# Side-chain changes in a nanobody designed against a Staphylococcus tail assembly chaperone

The target was a tail assembly chaperone from Staphylococcus.

Target sequence: MEIKFNGKEYELSFGFKFMNDIDKKLGMEMNQLTMGQGISMLVPNLQEANPVAIGHTILAATSHHKKAPKTDEEISEVLDQVAEEQGYESFAEDVLKELGKRSMTQSLVPKEYRQAKKAAEKK

Starting nanobody, numbered sequentially along the chain: QVQLVESGGGLVQVGGSLRLSCVVSGSFSSLYYLGWYRQAPGKRREMVADIFSSSNIRYAGSVKGRFTISRDNAKKTSYLQMNNVKPEDTGVYYCRLLSLFDYWGQGTQVTVSS

Modelled complex:
Amino acid sequence: MEIKFNGKEYELSFGFKFMNDIDKKLGMEMNQLTMGQGISMLVPNLQEANPVAIGHTILAATSHHKKAPKTDEEISEVLDQVAEEQGYESFAEDVLKELGKRSMTQSLVPKEYRQAKKAAEKK
Amino acid sequence: QVQLVESGGGLVQVGGSLRLSCVVSGSFSSLYYLGWYRQAPGKRREMVADIFSSSNIRYAGSVKGRFTISRDNAKKTSYLQMNNVKPEDTGVYYCRLLSLFDYWGQGTQVTVSS
């Protein structure tokens, strides 16, 4: 998955840094709780295609790029492009599917977003 | 500039009730997340309750069934109804707004007396 900003494409990363950034925003603050608490809260907001949830996803998923969008105005521009080119519902669904592919996050999304190959879904 | 102003704190007797309010003003992108946190003397700040624009709500286990969070988007206000308060509920209560960025209030003191 990728977004466009300032004539460049930025690939979204859903690795540990993404998870940590989201958990810091939406987890139980100051407690060092179980990883994935913030992700668990992001998921229902993505299912509703909430633009702020999509904005947080983009911020966290591109935070490893120095020139990625970082300000409210910059993220608003990217969100406008996402709405025009793909639509918020389709983009949020793709994010949920990406989380469903990864062993660290697949249990945090509903089963319909999980793509099992050898996973616990096979019985 | 974004300001969060808490009110409704004070003294309350054990088993009593108190209602906290947090009014948000200024320029911000969204009322995406409104939360209440507290800090007791000598302890770290902890989440008490929060509510998302999607109406998803979370409570800390220690307050579940006694406290209720609510919001009025037209008034840009978050409420924490504190019922059946215990001495352990004593502390400074902070409201939080998370839009794209984090904003915190100054805190309001709640003291539960026996």
């Amino acid at each position: 998955m990728e977004i466009k900003f300032n004539g460049k494409e930025y690939e979204l990363s859903f690795g540990f840094k993404f998870m940590n950034d989201i958990d810091k925003k939406l987890g139980m603050e100051m407690n060092q709780l179980t990883m994935g608490q913030g992700i668990s809260m992001l998921v229902p907001n993505l299912q509703e295609a909430n633009p702020v949830a999509i904005g947080h996803t983009i911020l966290a998923a591109t935070s490893h790029h120095k020139k990625a969008p970082k300000t409210d105005e910059e993220i608003s521009e990217v969100l406008d492009q996402v709405a025009e080119e793909q639509g918020y519902e389709s983009f949020a669904e793709d994010v949920l599917k990406e989380l469903g592919k990864r062993s660290m996050t697949q249990s945090l999304v509903p089963k319909e977003y999980r793509q099992a190959k050898k996973a616990a879904e096979k019985k | 500039q974004v300001q969060l102003v808490e009110s409704g704190g004070g003294l309350v007797q054990v088993g009593g009730s108190l209602r906290l309010s947090c009014v948000v003003s200024g320029s911000f992108s969204s009322l995406y997340y409104l939360g209440w946190y507290r800090q007791a003397p000598g302890k770290r700040r902890e989440m008490v309750a929060d509510i998302f624009s999607s109406s998803n709500i979370r409570y800390a286990g220690s307050v579940k069934g006694r406290f209720t969070i609510s919001r009025d988007n037209a008034k840009k206000t978050s409420y924490l109804q504190m019922n059946n308060v215990k001495p352990e509920d004593t502390g400074v209560y902070y409201c939080r707004l998370l839009s794209l960025f984090d904003y915190w209030g100054q805190g309001t003191q709640v003291t539960v007396s026996s």

Every structure and every gain or loss in binding described here was a computer prediction, and none was checked by experiment.

## Trial 1: Arg58 to Thr, Arg96 to Gln, Leu98 to Met

These changes made the nanobody less likely to bind, by the model, than the starting design, which remained the reference. Arg58 in CDR2 and Arg96 in CDR3 had hydrogen-bonded to the target's backbone at Leu26 and Lys25 respectively, while Leu98 lay against its His56. The variant had no reliable pose, but shorter side chains may have left that backbone out of reach.

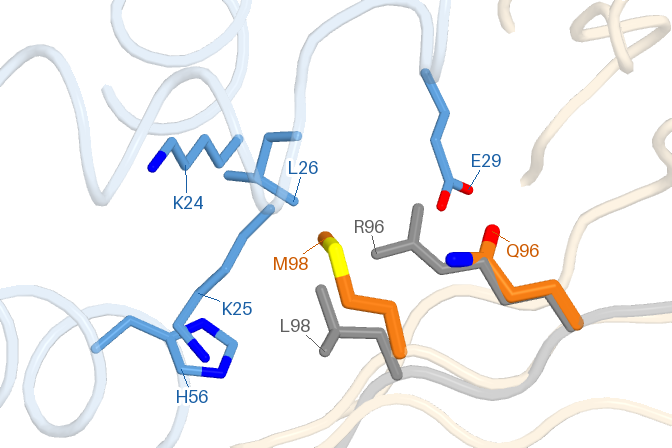
Leu98 to Met and Arg96 to Gln, overlaid on the earlier pose near target Lys25, Leu26 and His56, with old side chains gray, new ones orange and target residues blue. Throughout, dashed lines are the polar contacts of just the one model drawn; a bond that most other predictions lack is treated as absent in the text.

## Trial 2: Ser29 to Leu, Ser54 to Gly, Arg58 to Lys

The predicted effect was strongly negative. Ser29 in CDR1 had only grazed the target's Asp72, but glycine at 54 removed a hydroxyl that had bonded to target Asn45. Lysine kept the charge at 58 without arginine's broad hydrogen-bonding head. Either loss could have mattered, though no dependable pose emerged.

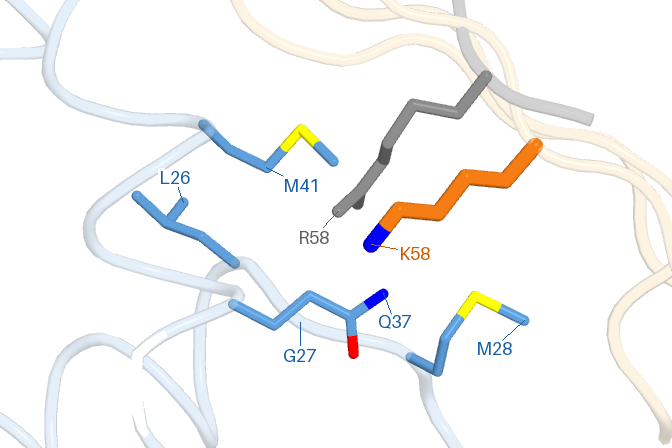
Arg58 to Lys, near target Leu26, Met28 and Met41.

## Trial 3: Phe28 to Tyr, Leu98 to Ile, Leu100 to Phe

This variant was more likely to bind, by the model, and became the reference. In CDR3, Phe100 kept leucine's contacts with the target's Gly55, Asp72 and Ile75, reached His56, and made backbone hydrogen bonds to Lys25 and Asp72. The larger ring plausibly filled this space between helices better.

In CDR1, Tyr28 settled against target Asp72, Glu73 and Ser76, where phenylalanine had made no lasting contact. Ile98 touched the target only lightly, and the nanobody's Tyr32 lost its bond to target Asn45. The credit belonged to the three changes together.

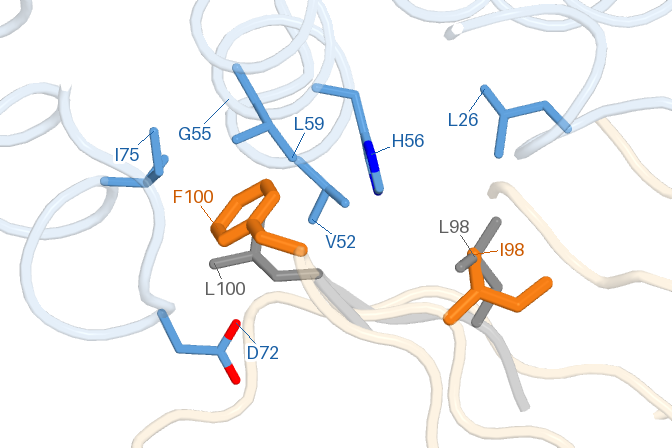
Leu100 to Phe and Leu98 to Ile, near target Gly55, His56, Asp72 and Ile75.

## Trial 4: Ile98 to Phe, Phe101 to Tyr, Asp102 to Gln

By the model, these CDR3 changes made binding much less likely. Glutamine could not preserve Asp102's salt bridge with the target's Lys25. A ring at 98 may also have crowded the loop, while Tyr101 added a hydroxyl where phenylalanine had rested on target Lys70 and Thr71. With no trustworthy pose, these remained guesses.

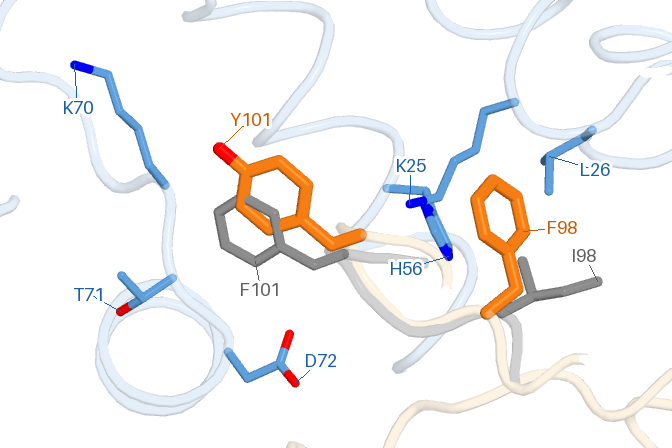
Phe101 to Tyr and Ile98 to Phe, overlaid on the earlier pose near target Lys25, His56 and Thr71.

## Trial 5: Phe52 to Ile, Phe100 to Gly, Phe101 to Thr

Replacing these rings had a large negative predicted effect, and the model could not place the variant with confidence. Phe52 in CDR2 had covered the target's Met41, and Phe101 its Lys70 and Thr71. Glycine at 100 probably left a gap beside target His56 and Ile75 and made CDR3 floppier.

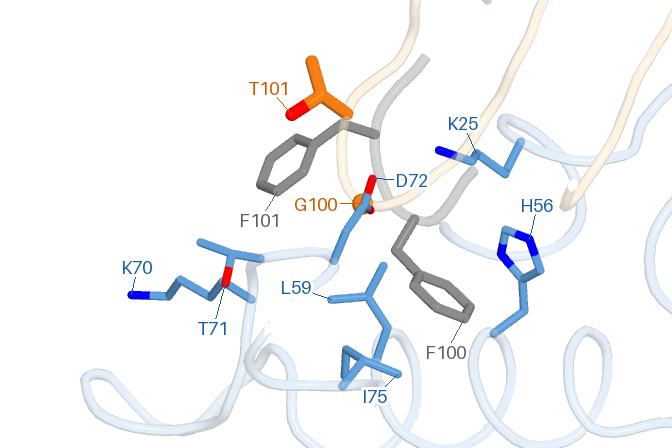
Phe100 to Gly and Phe101 to Thr, overlaid on the earlier pose near target His56, Thr71 and Ile75.

## Trial 6: Asp102 to Glu, Tyr103 to Ile

This pair left the nanobody far less likely to bind, by the model. Isoleucine could not replace Tyr103's hydrogen bond to the target's Asp72. Glutamate kept the charge that had paired with target Lys25, but its extra length may have spoiled the geometry. No settled pose distinguished these possibilities.

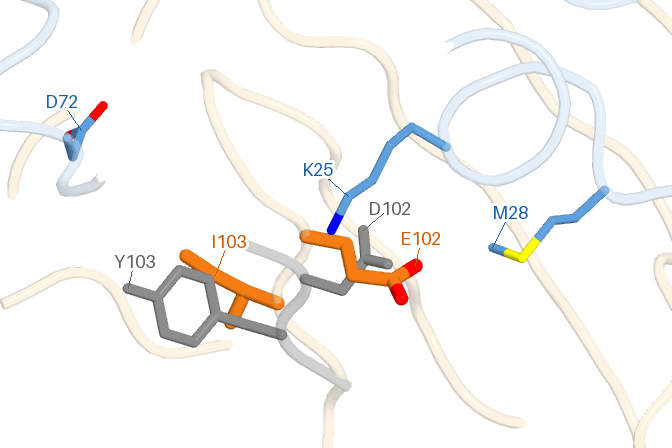
Asp102 to Glu and Tyr103 to Ile, near target Lys25 and Asp72.

## Trial 7: Arg58 to Phe, Phe100 to Asn

The predicted effect was sharply negative, and the pose was uncertain. Phenylalanine at 58 could not make arginine's hydrogen bonds to the target's backbone at Leu26 and Gly27. At 100, small, polar asparagine was probably a poor substitute for a ring nestled against target Gly55, His56 and Ile75.

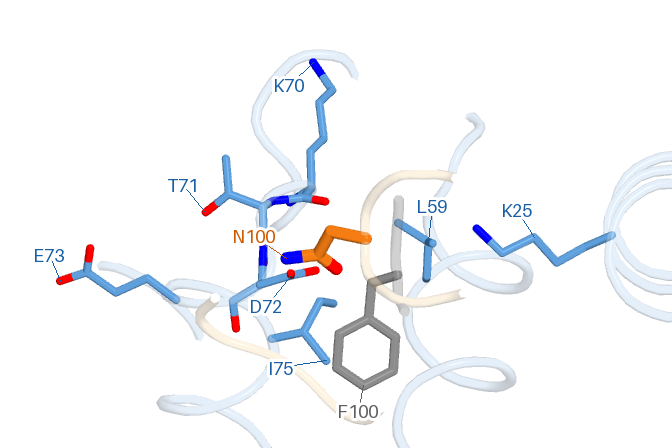
Phe100 to Asn, overlaid on the earlier pose near target Leu59, Asp72 and Ile75.

## Trial 8: Phe52 to Asp, Arg58 to Tyr, Tyr103 to Asp

Binding became much less likely, by the model, with no convincing pose. Aspartate at 52 put a charge where a ring had met the target's nonpolar Met41, and aspartate at 103 risked repelling target Asp72, tyrosine's former partner. Those mismatches could have masked whatever Tyr58 did in place of arginine.

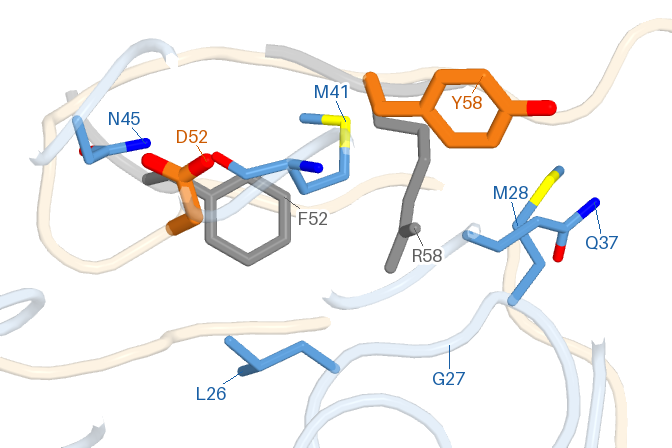
Arg58 to Tyr and Phe52 to Asp, overlaid on the earlier pose near target Leu26, Met41 and Asn45.

## Trial 9: Tyr28 to Ser, Leu31 to Ile, Phe101 to Leu

The predicted effect was roughly neutral, and the reference stood. Ser28 gave up tyrosine's contacts, and Ile31 kept the target's Val52 but lost Pro51. Leu101 stayed on target Thr71 and gained a backbone hydrogen bond to Asp72. Either gains and losses cancelled, or the lost contacts had contributed little.

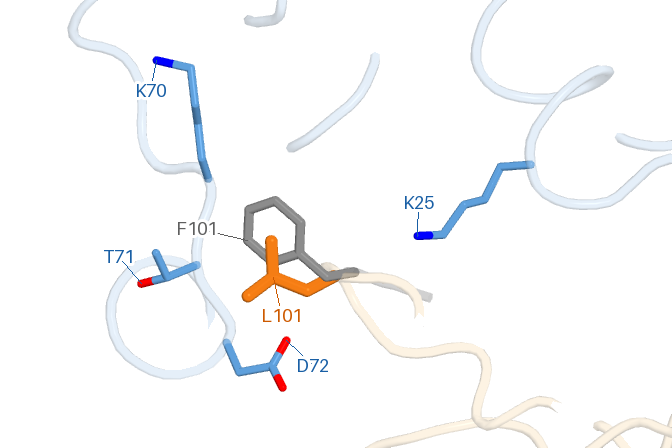
Phe101 to Leu, near target Lys70, Thr71 and Asp72.

## Trial 10: Tyr33 to Phe, Ser99 to Asn, Phe101 to Thr

The predicted effect was strongly positive, and this variant became the reference. In CDR1, Tyr33 had hydrogen-bonded to the target's Asn50 and the backbone of Ala53. Phe33 lay against both instead, still touching Val52 and His56, which suggested that this largely nonpolar patch did not need the hydroxyl.

Asn99 kept serine's bonds to target Lys25 and Asp72 and pressed closer against Asp72. Thr101 traded phenylalanine's packing for backbone and side-chain hydrogen bonds to that same aspartate, a natural partner for neutral donors. Meanwhile, the nanobody's Asn56 gained bonds to target Asn45 and Glu48. No single change could claim the gain, but Thr101 now looked an unlikely sole cause of the loss in trial 5.

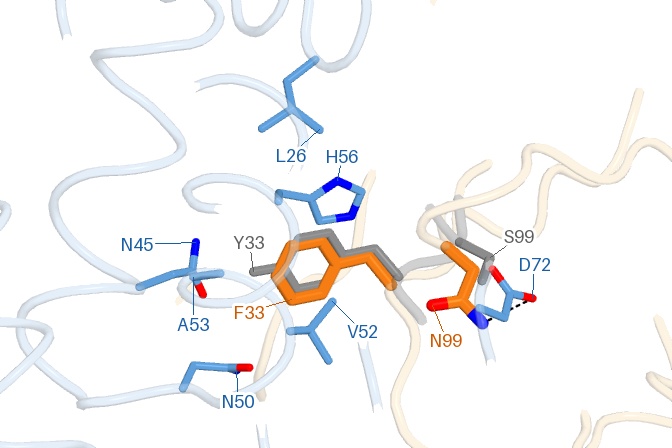
Tyr33 to Phe and Ser99 to Asn, near target Val52, Ala53, His56 and Asp72.

## Trial 11: Leu31 to Asp, Arg58 to Tyr

By the model, this pair made binding more likely, and both changes entered the reference. Tyr58 gave up arginine's contacts with the target's Leu26 and Met28, but stayed against Met41 and hydrogen-bonded to its backbone. Tyrosine offered a flat face and a donor together, which plausibly suited that methionine.

Asp31 kept only target Pro51, while the nanobody's Phe33 extended to target Leu26 and Asn45. The two changes could not be separated, although the result pointed toward the aspartates as the trouble in trial 8.

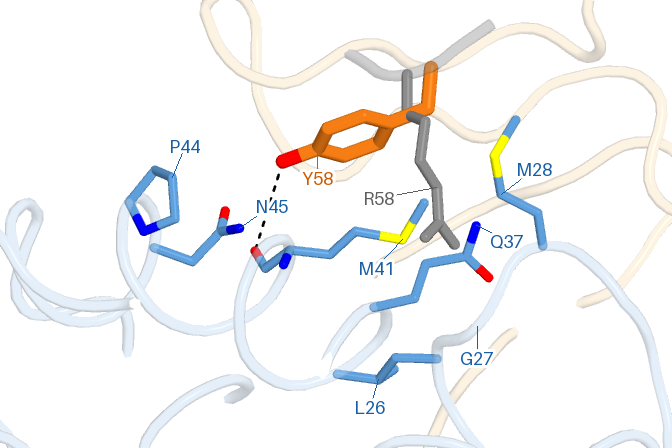
Arg58 to Tyr, near target Leu26, Met28 and Met41.

## Trial 12: Phe52 to Arg, Asn99 to Asp

These changes had a large negative predicted effect. Arg52 still touched the target's Leu26 and Met41 and even added hydrogen bonds, but it brought a charge onto a greasy surface. Asp99 lost asparagine's bond to target Asp72 and set one negative charge beside another. Both mismatches may have outweighed the new bonds.

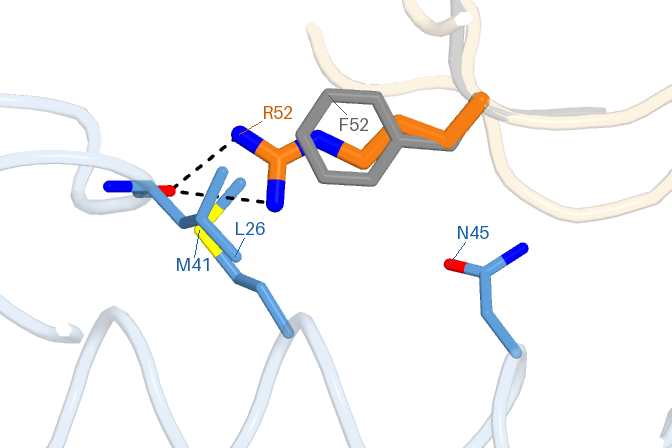
Phe52 to Arg, near target Leu26, Met41 and Asn45.

## Trial 13: Phe33 to Tyr, Tyr58 to Lys, Ile98 to Val

This variant was far less likely to bind, by the model, and had no reliable pose. The hydroxyl returned to position 33, near the target's Leu26 and Val52, and flexible lysine replaced the ring on its Met41. Ile98 had bonded to target His56 through its backbone, so the contacts gave no clear reason for valine to matter.

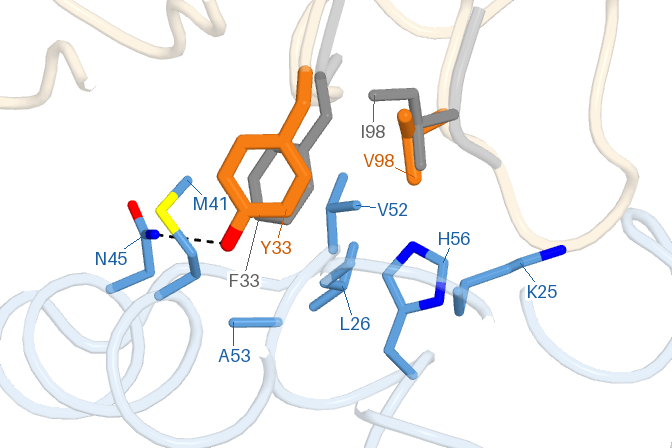
Phe33 to Tyr and Ile98 to Val, near target Leu26, Val52 and His56.

## Trial 14: Asp31 to Glu, Phe33 to Arg, Ile98 to Pro

The predicted effect was heavily negative. Arg33 kept the target's Leu26 and hydrogen-bonded to His56, but abandoned Asn45, Val52 and Ala53, while Glu31 lost Pro51. Pro98 retained the backbone bond to target His56, yet its neighbors Asn99 and Phe100 lost bonds to target Asp72 and Lys25 respectively. Poorer packing and a disturbed CDR3 were both plausible causes.

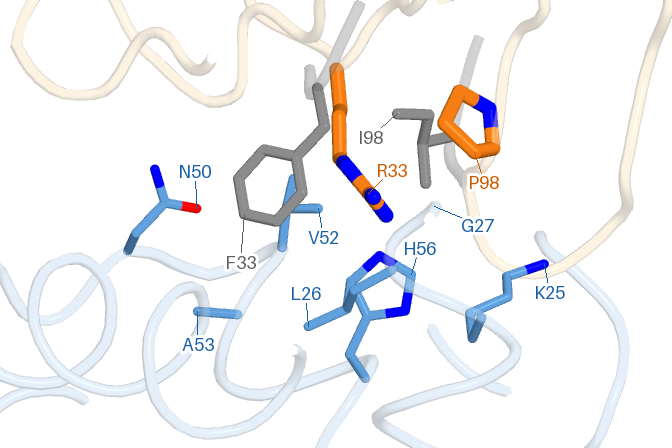
Phe33 to Arg and Ile98 to Pro, near target Leu26, Val52 and His56.

## Trial 15: Tyr58 to Asp, Ile98 to Pro

By the model, the chance of binding fell steeply, and no firm pose was found. Aspartate offered neither tyrosine's ring nor its hydrogen-bond donor to the target's Met41. Proline may also have constrained CDR3 where its backbone had met target His56.

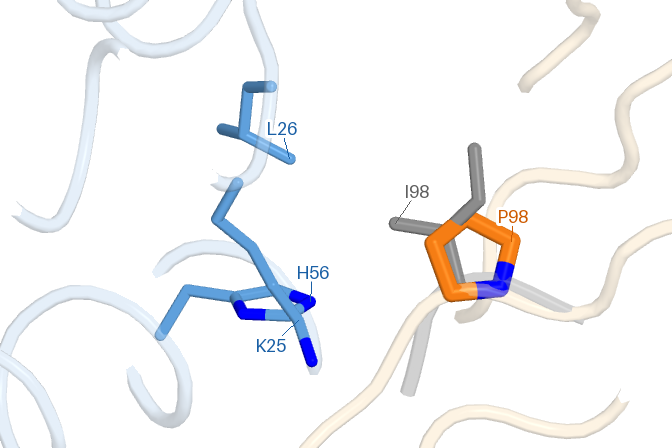
Ile98 to Pro, overlaid on the earlier pose near target Lys25, Leu26 and His56.

## Trial 16: Asp31 to Glu, Phe33 to Asn, Phe52 to Met

The predicted effect was large and negative. Phe33 and Phe52 had together covered the target's Leu26, Met41, Asn45 and Val52, and a small amide and a flexible methionine probably could not match them. Glutamate also lengthened the side chain beside target Pro51. The pose was too uncertain to show new contacts.

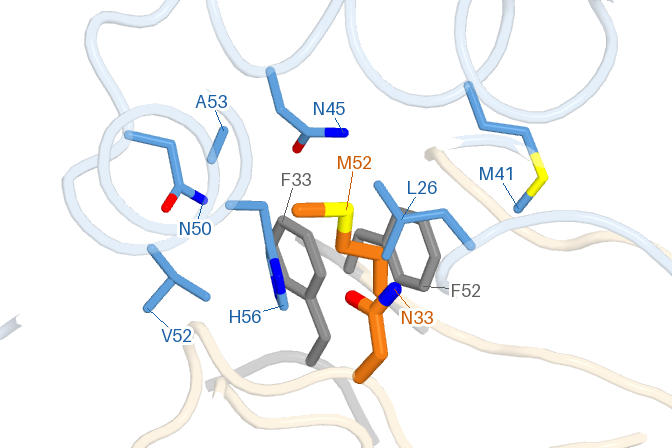
Phe33 to Asn and Phe52 to Met, near target Leu26, Met41 and Val52.

## Trial 17: Phe33 to Tyr, Phe52 to Ser, Asn99 to Ser

The nanobody became much less likely to bind, by the model. Tyr33 remained well packed and hydrogen-bonded to the target's Asn45, and Ser99 kept the bonds to Lys25 and Asp72. Ser52, however, lost target Leu26 and only brushed Met41 and Asn45. That missing ring was the likeliest explanation, though it was not tested alone.

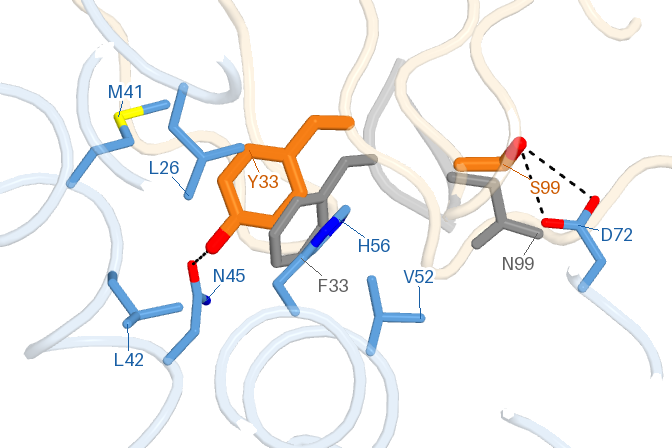
Phe33 to Tyr and Asn99 to Ser, near target Asn45, His56 and Asp72.

## Trial 18: Asp31 to Trp, Asn56 to Ser

This pair had a strongly negative predicted effect. Trp31 reached beyond the target's Pro51 to Val52 and Leu79. But in CDR2, Ser56 kept only the bond to target Asn45, losing asparagine's packing there and its bond to Glu48. The nanobody's Ser53 also let go of Glu48, although Ser55 picked it up. Extra nonpolar contact apparently did not make up for the altered polar network, or tryptophan itself fitted badly.

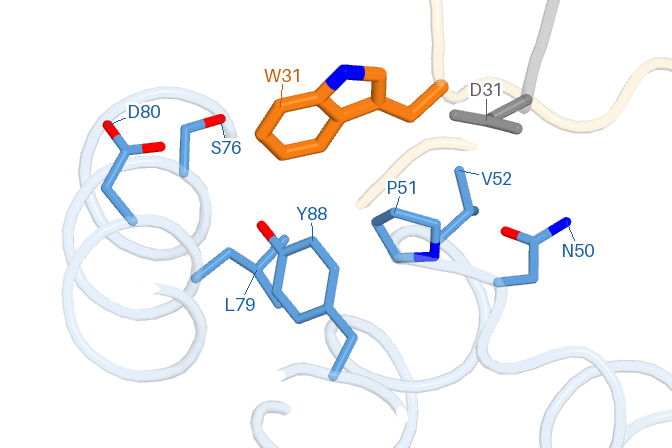
Asp31 to Trp, near target Pro51, Val52 and Leu79.

## Trial 19: Asn56 to Tyr, Tyr58 to Ala, Asp102 to Gln

By the model, binding was far less likely, and the reference was kept. Bulky tyrosine replaced the amide that had bridged the target's Asn45 and Glu48, alanine removed the ring from its Met41, and glutamine removed the charge paired with its Lys25. Without a dependable pose, the cost could not be divided among them.

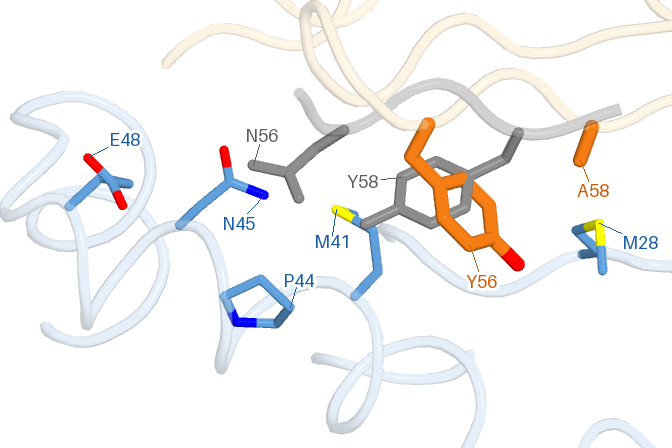
Asn56 to Tyr and Tyr58 to Ala, overlaid on the earlier pose near target Met41, Asn45 and Glu48.

## The best design and what the target favored

The best design came from trial 11 and was far more likely to bind, by the model, than the start, with a confidently predicted interface. It carried Tyr28, Asp31, Phe33, Tyr58, Ile98, Asn99, Phe100 and Thr101.

Final sequence: QVQLVESGGGLVQVGGSLRLSCVVSGSYSSDYFLGWYRQAPGKRREMVADIFSSSNIYYAGSVKGRFTISRDNAKKTSYLQMNNVKPEDTGVYYCRLINFTDYWGQGTQVTVSS

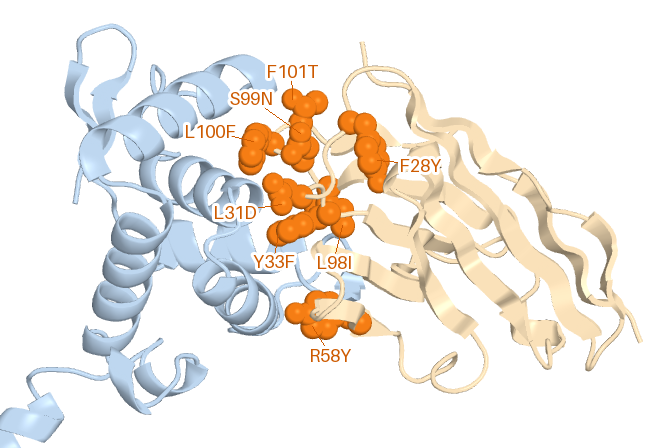
The final complex, with the target pale blue, the nanobody pale orange and side chains that differ from the start as orange spheres.

Because the changes came in groups, the lessons for individual positions were inferences. The predictions favored aromatic rings on the target's helices: Phe33 over target Leu26, Val52, Ala53 and His56, Phe52 over Leu26 and Met41, and Phe100 between Val52, His56, Ile75 and Leu79. At the nanobody's position 58, they favored tyrosine, which both covered target Met41 and bonded to its backbone.

Around those rings, they favored matched polar partners. The target's Asp72 took hydrogen bonds from the nanobody's Asn99 and Tyr103 and from its backbone at 100 and 101. Target Lys25 paired with an aspartate at 102, and target Asn45 and Glu48 with an asparagine at 56. In the unchanged framework, Tyr37, Met47 and Trp104 met the target's strand at Met28 and Met30, and Arg44 paired with its Glu29.

The predictions disfavored designs with small or charged residues in place of the key rings, an acid next to target Asp72, proline at 98, or a replacement for the nanobody's Asn56 or Asp102. Added contacts elsewhere did not rescue designs that had given up the aromatic packing or these polar pairings.